The target is the sulfur relay protein DsrH from Colwellia.

Target sequence: MSMLHLVRTSAFQTSDFEQCLDVIQVNDTIVLLDDGCYNLSHDLWQQALSKIALPALYIVEAHAQARAITIDKEKINTLSLDALMTLICATEKSVTWQ

Starting nanobody, numbered sequentially along the chain: QVQLQESGGGLVQPGGSLRLSCAASGFTFKPLSESWVRQAPGEGREWVSFINTVIDRPYYADSVKGRFTIARDNVKNTLYLLMDSLKSDDTAVYYCAKSRGVVPRPGSVYWGQGTQVTVSS

The predicted pose of the binder on its target:
Amino acid sequence: MSMLHLVRTSAFQTSDFEQCLDVIQVNDTIVLLDDGCYNLSHDLWQQALSKIALPALYIVEAHAQARAITIDKEKINTLSLDALMTLICATEKSVTWQ
Amino acid sequence: QVQLQESGGGLVQPGGSLRLSCAASGFTFKPLSESWVRQAPGEGREWVSFINTVIDRPYYADSVKGRFTIARDNVKNTLYLLMDSLKSDDTAVYYCAKSRGVVPRPGSVYWGQGTQVTVSS
Repeated sequence: MSMLHLVRTSAFQTSDFEQCLDVIQVNDTIVLLDDGCYNLSHDLWQQALSKIALPALYIVEAHAQARAITIDKEKINTLSLDALMTLICATEKSVTWQ
Repeated sequence: QVQLQESGGGLVQPGGSLRLSCAASGFTFKPLSESWVRQAPGEGREWVSFINTVIDRPYYADSVKGRFTIARDNVKNTLYLLMDSLKSDDTAVYYCAKSRGVVPRPGSVYWGQGTQVTVSS
């Protein structure tokens, strides 16, 4: 059974993303959204890359664009709002980090 | 009932091409990954290619990059593997697989029955 982690807060300001990475398992999925998009620039992102396969790492494109965040597609996949809803509906369990 | 039916295998000479098809029916959920896995005689199953259906992004094993192409036809609900520049090392039974997860994992995959590909001079 896999978990969908919706990360809405920045590791520059809270411990939420660090706590997420502490409990995350190899089959889980990460979505960065809202201020969680800033985590792409945080040193902790290297830890996410070491624990979770790239096909399971996502950032909500509209939220990153609103924050002027440059997305490196070798480190994360972009996700539309429609694709986010598809992912949420298809996943049995989710946790929101906020 | 979930059913996956592979077809398009056969005997082909080195350098030849084949197109494998996987027709799917009976799913009550949208698979988040769809893949091809092969098993050579006397060997374990080897991942060949998969596609992340959330963002339509394909991935390939190094041994097949540049030679194989995975594709989907959502209207026909069919997954394809286009194989070019075939080598004797590609001889195997090819299985179609679909999963609830965005990365296919052994315990979460629905399998087809396989189609034989033989590359022989």

All the structures and binding effects described here are computed predictions, not measurements.

Round 1 makes L32Y in CDR1, and its predicted effect is to reduce target engagement relative to the starting design. A branched aliphatic side chain becomes a larger aromatic one, but neither version docks convincingly, so there are no contacts to explain the loss. The start remains the incumbent, the design on which the next edit is made.

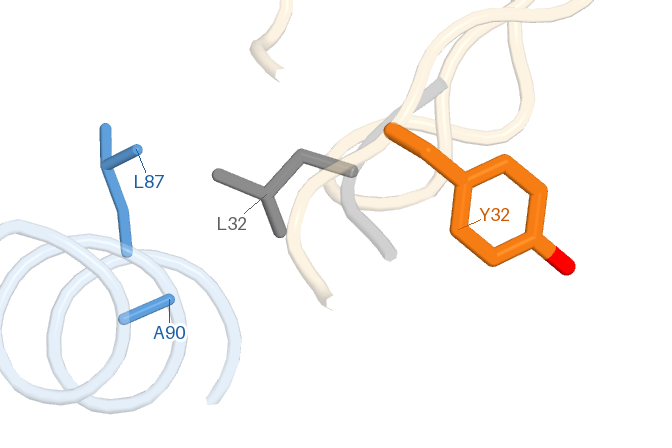
L32Y near target Leu87 and Ala90, with the old side chain gray, the new one orange and target residues blue. In every panel, a dashed line is a polar contact in that particular model; the text follows the consensus of the predictions, so the two can differ.

In round 2, the R57G/V103L variant is predicted to perform worse than the incumbent. It strips a charged side chain from CDR2 and lengthens a hydrophobic one in CDR3. With no reliable placement before or after, we cannot tell which matters, and both edits are dropped.

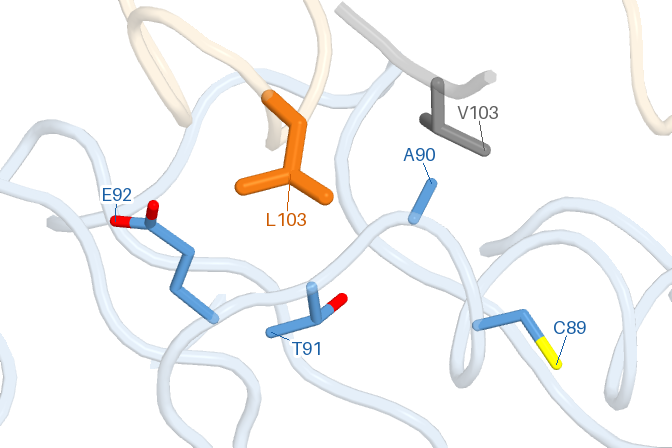
V103L near target Cys89, Ala90, Thr91 and Glu92, with the old binder laid onto the new pose.

Round 3 brings R57F/V102Y, a probable impairment by the calculation. Adding aromatic rings to CDR2 and CDR3 offers more surface to bury, yet the binder still finds no definite orientation. The incumbent stays.

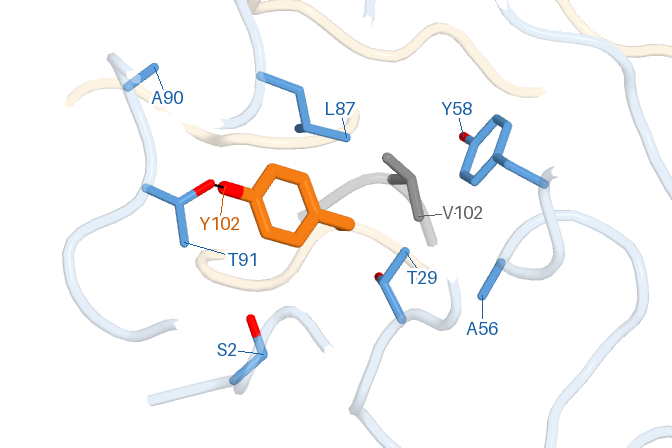
V102Y with nearby target residues, including Thr29, Ala56, Tyr58 and Leu87.

After F50Y/V102Y in round 4, modelled binding deteriorates. The same CDR3 tyrosine now comes with an extra hydroxyl in CDR2, and the docking remains uncertain. Binder position 102 may dislike a large ring, though the companion edits could account for both losses.

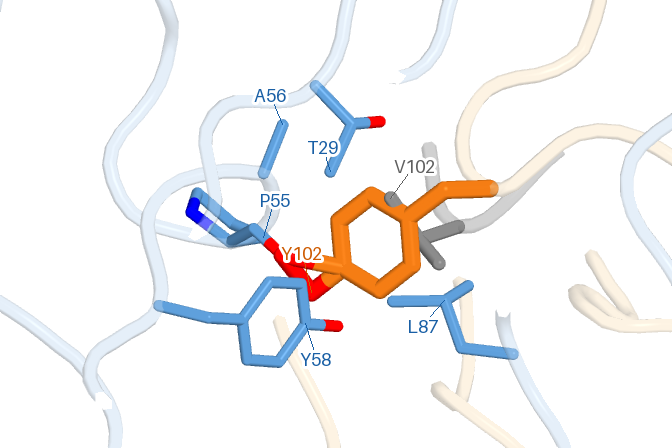
V102Y beside target Thr29, Pro55, Ala56, Tyr58 and Leu87.

The L32R/V54N variant of round 5 is expected to bind less strongly. Hydrophobic side chains in CDR1 and CDR2 become charged and polar, respectively, which would make them costlier to bury. That explanation is only a guess without a trustworthy complex, and the starting design remains in place.

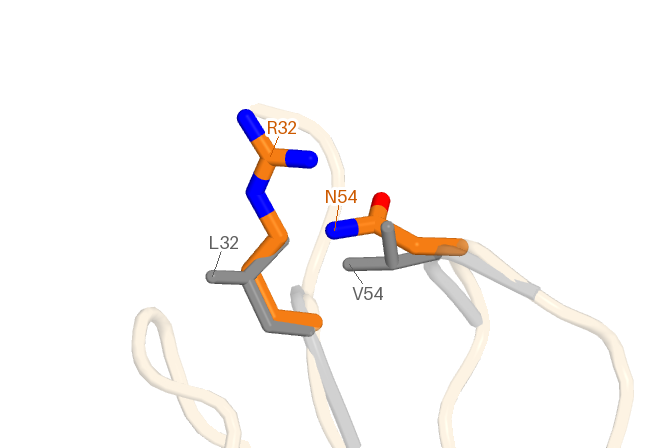
V54N and L32R, with the old binder laid onto the new pose and no target residue close enough to draw.

Round 6 sets V109A against the incumbent, and its computed binding is superior. The nanobody now adopts a credible pose, although its Ala109, in CDR3, makes no persistent contact with the target. The benefit is presumably indirect: a smaller side chain might let the loop settle differently against the nanobody's own framework. V109A is carried forward.

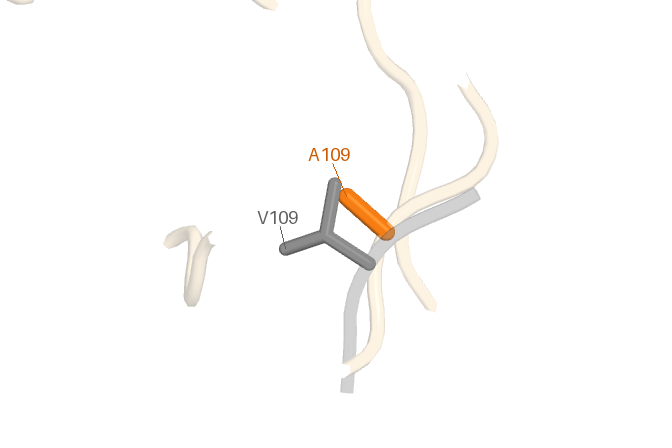
V109A, with no target residue close enough to draw.

In round 7, the predicted effect of G101L/V102P is improved engagement. Binder Gly101 had no lasting contact, whereas Leu101 rests against target Asn27, and binder Pro102 sits on target Ala56 as the valine did. Elsewhere, binder Val103 picks up target Ala53, while binder Val54 leaves target Ala83. Replacing a glycine and adding a proline should both stiffen CDR3, so the gain could come from a better organized loop, the leucine's packing, or both. The pair joins the incumbent.

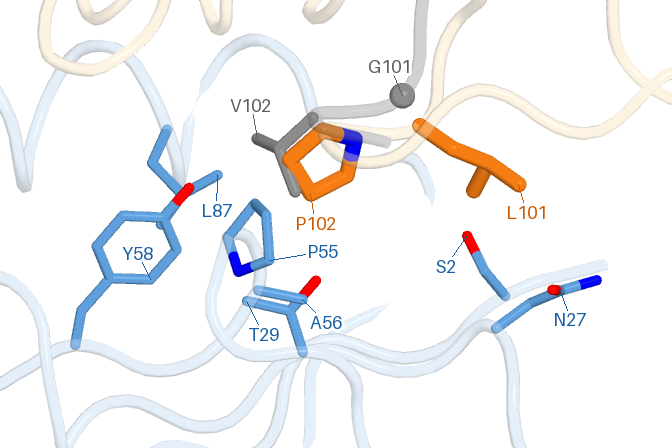
V102P and G101L with nearby target residues, including Asn27, Thr29, Ala56 and Tyr58.

The I55V/Y59F variant of round 8 is modelled as performing on par with the incumbent. In CDR2, binder Val55 still lies against target Tyr58 and Asn77, and binder Phe59 still covers target Pro55. Binder Arg57 gains a hydrogen bond to the backbone of target Lys73, while the salt bridge from binder Arg100 to target Glu92 disappears. Either the trimmed methyl and hydroxyl matter little here or the changes offset each other. Neither edit is kept.

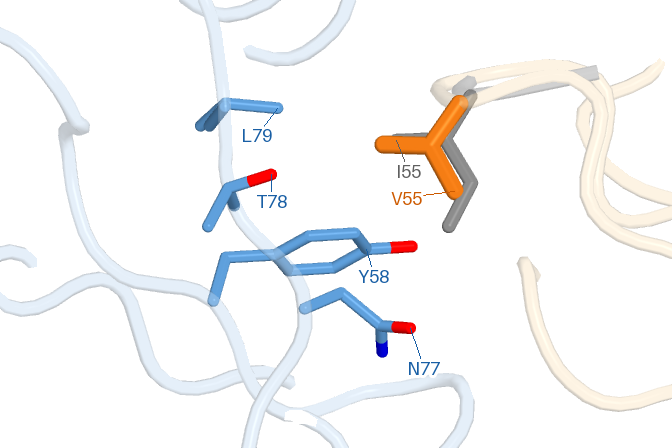
I55V beside target Tyr58, Asn77, Thr78 and Leu79.

Round 9 tries P31D/R105P, and the prediction is a probable impairment. Binder position 31 has no stable target contact as either proline or aspartate. Binder Arg105, however, lay along target Asn27 and hydrogen-bonded to it, and proline does neither. That is the simplest explanation, though removing a proline from CDR1 and adding one to CDR3 could also disturb either backbone.

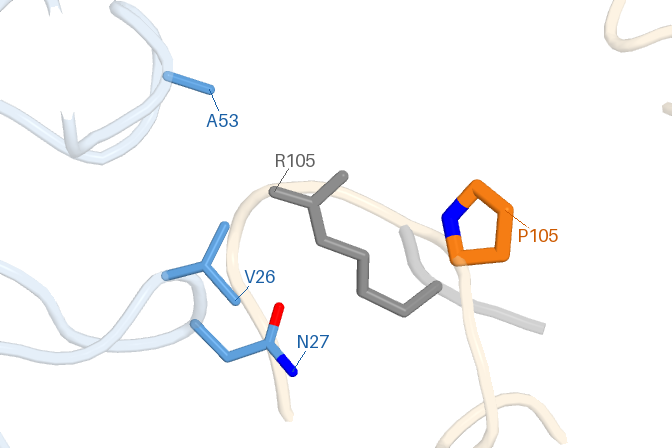
R105P near target Val26, Asn27 and Ala53.

With V103I/R105T in round 10, predicted binding deteriorates. Binder Ile103 keeps the valine's contacts with target Ala53 and Pro55 and extends to Ala56. The short Thr105 of the binder only grazes target Asn27, and the hydrogen bond is gone. The added packing apparently fails to make up for the arginine's reach, and the incumbent stands.

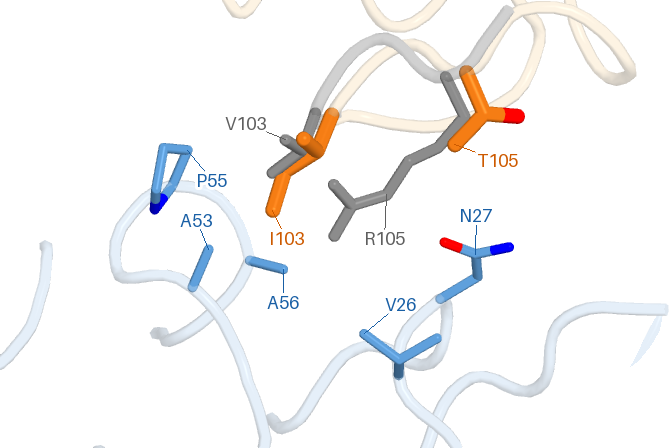
V103I and R105T with target Val26, Asn27, Ala53, Pro55 and Ala56.

Round 11's Y59V variant is expected to bind far less strongly. Binder Tyr59 lay on target Pro55, but the valine meets target Leu54 instead and the nanobody shifts. Binder Lys30 and Val54 come away from target Thr86 and Leu87, respectively, and binder Arg100 loses its salt bridge to target Glu92. Here a single edit is responsible. Aromatic rings stack well on proline, and since phenylalanine preserved that contact in round 8, the ring probably helps hold the whole binder in register. Tyr59 stays.

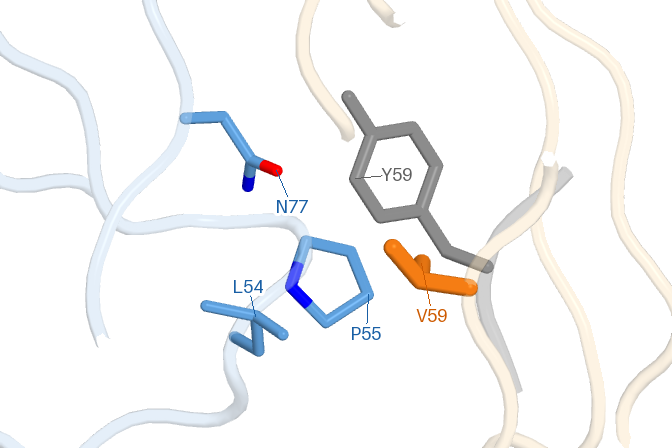
Y59V near target Leu54, Pro55 and Asn77, with the old binder laid onto the new pose.

Round 12 compares R100K/R105K with the incumbent and finds its computed binding inferior. Both positive charges survive, and binder Lys100 still pairs with target Glu92. Binder Lys105 touches target Asn27 but lacks the arginine's hydrogen bond. Every replacement of Arg105 so far has lost that bond and fared worse, which suggests that the guanidinium group offers more than charge, although none was tested alone.

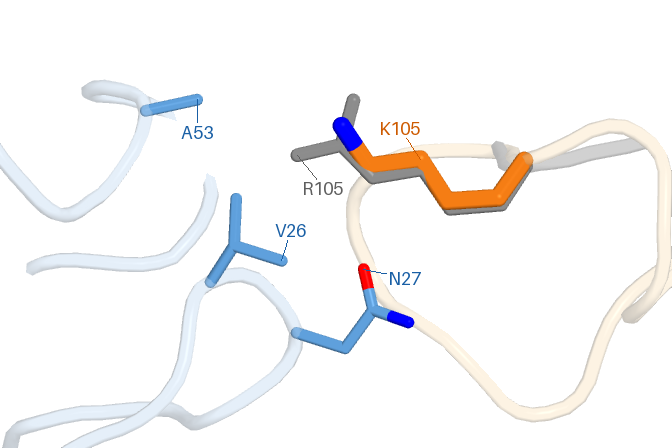
R105K near target Val26, Asn27 and Ala53.

In round 13, the modelled effect of K30I/N52D is improved engagement. Binder Lys30 touched target Thr86, and Ile30 instead meets Ala90, a turn further along that helix. Binder Asp52 keeps the hydrogen bond to target Tyr58 but gives up the asparagine's bond to the backbone of target Pro55, as one would expect when an amide donor is removed.

Binder Leu32 and Val54 also gain contacts with target Leu87 and Ala83, respectively, while binder Val103 leaves target Ala53. Closer hydrophobic packing on the helix seems to outweigh the lost bond, though neither edit can take the credit alone. Both are carried forward.

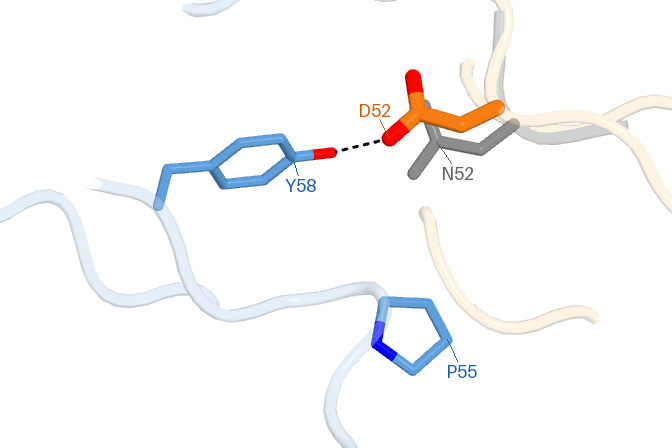
N52D beside target Pro55 and Tyr58.

The D52N/L101H variant of round 14 is predicted to perform far worse than the incumbent. Binder Asn52 recovers its bond to the target Pro55 backbone, and binder Val103 returns to target Ala53. Meanwhile binder Ile30, Leu32 and Val54 lose their respective contacts with target Ala90, Leu87 and Ala83. This largely reverses the previous rearrangement, hinting that residue 52 influences how the binder sits on the helix. But binder His101 also merely brushes target Ser2 and Asn27, where leucine packed against Asn27, so the blame may be shared. Both edits are discarded.

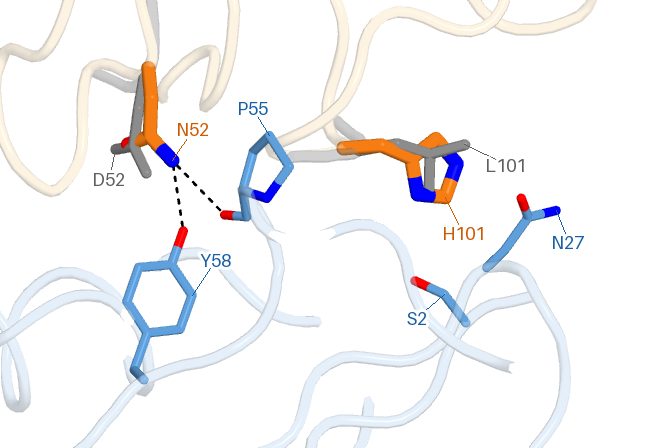
L101H and D52N with target Ser2, Asn27, Pro55 and Tyr58.

Round 15 makes I30R/L32I, a probable improvement in predicted binding. Binder Arg30 trades target Ala90 for Thr86, where the original lysine sat. Binder Ile32 retains target Ala90 but drops the leucine's contact with Leu87. Beyond CDR1, binder Val54 adds target Thr86 and binder Pro102 adds target Tyr58, so the benefit may lie in how the other loops are seated. Position 30 evidently need not be purely hydrophobic, perhaps because arginine's long stem can pack while its charge stays solvated. This variant becomes the incumbent.

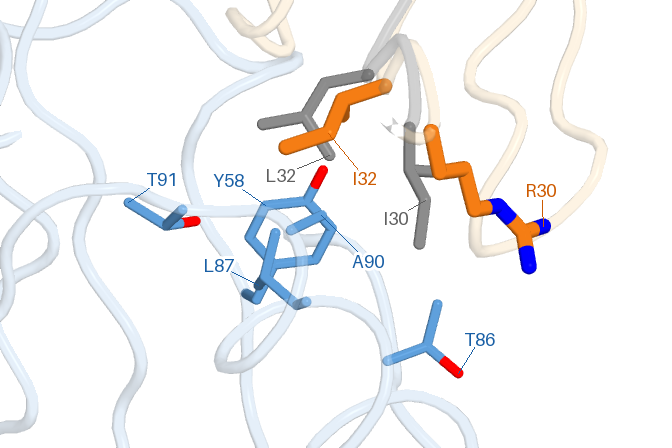
L32I and I30R with target Tyr58, Thr86, Leu87, Ala90 and Thr91.

After R100P/P102L in round 16, computed binding deteriorates sharply. In the incumbent, Arg100 lies against target Glu92 and forms a salt bridge with it, while binder Pro102 nestles among target Thr29, Ala56 and Tyr58. The variant cannot be placed reliably at all. Removing the charge, moving the proline's backbone constraint and enlarging residue 102 could each contribute, and the pair is rejected.

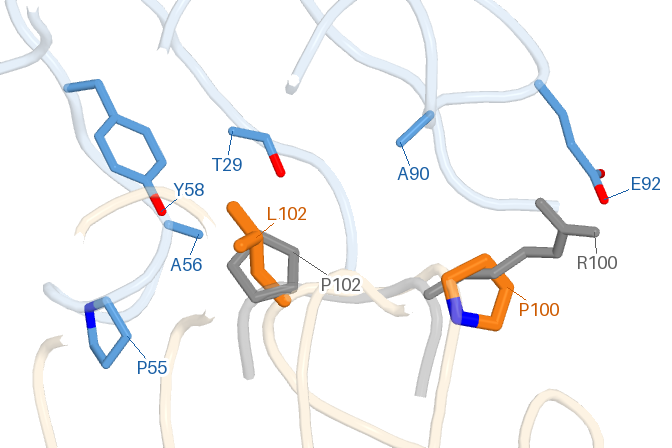
P102L and R100P with target Thr29, Pro55, Ala56, Tyr58, Ala90 and Glu92.

The Y59I/P102A variant of round 17 is expected to bind far less strongly. The incumbent's Tyr59 covers target Pro55 and by now also hydrogen-bonds to target Asn77. Isoleucine has neither ring nor hydroxyl, and alanine makes binder position 102 smaller and more flexible. No dependable pose remains, so there are no new contacts to inspect. The result fits the need for a ring inferred in round 11, though losing the proline may matter too.

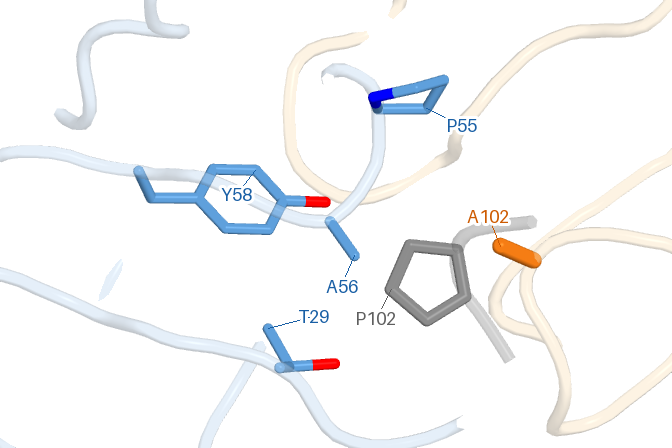
P102A near target Thr29, Pro55, Ala56 and Tyr58, with the variant laid onto the earlier design's pose.

The best design overall is the incumbent from round 15, carrying K30R/L32I/N52D/G101L/V102P/V109A. It is predicted to bind far better than the start, and its interface is modelled with confidence.

Final sequence: QVQLQESGGGLVQPGGSLRLSCAASGFTFRPISESWVRQAPGEGREWVSFIDTVIDRPYYADSVKGRFTIARDNVKNTLYLLMDSLKSDDTAVYYCAKSRLPVPRPGSAYWGQGTQVTVSS

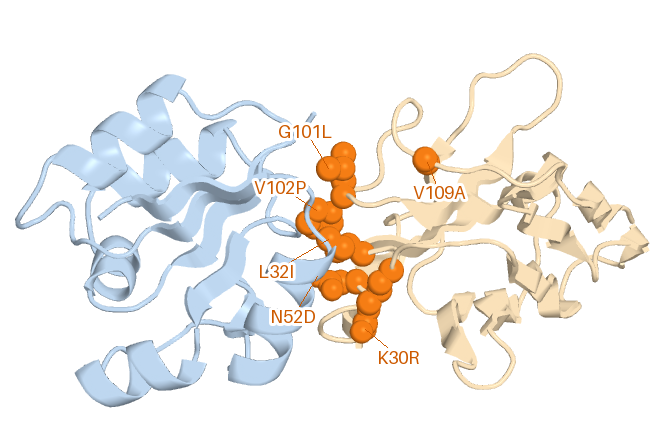
The whole final complex, with the target pale blue, the binder pale orange and side chains that differ from the start as orange spheres.

On DsrH, the predictions favor a binder that surrounds target Pro55, Ala56 and Tyr58. The clearest preference is for an aromatic ring at binder position 59, which shares target Pro55 with binder Phe50 and Val103. A compact proline at binder 102 fits against target Thr29, Ala56 and Tyr58. In CDR2, Asp52 hydrogen-bonds to target Tyr58, binder Ile55 lies on target Tyr58 and Asn77 (valine seems tolerated), and binder Arg57 bonds to target Asn77 and the Lys73 backbone.

Along the target helix from Ala83 to Ala90, the favored design uses branched aliphatic side chains at binder 32 and 54 and a long one at 30. In CDR3, it has arginine at 100 to pair with target Glu92, leucine at 101 and a hydrogen-bonding arginine at 105 to hold target Asn27, and a small alanine at 109, away from the interface.

The predictions argue against a branched aliphatic residue at binder 59 and, at least in the starting design, tyrosine at 32. Less certainly, because those edits came in pairs, they also argue against replacing Arg105, exchanging Pro102, putting proline at 100, or making positions 32, 54 and 101 polar.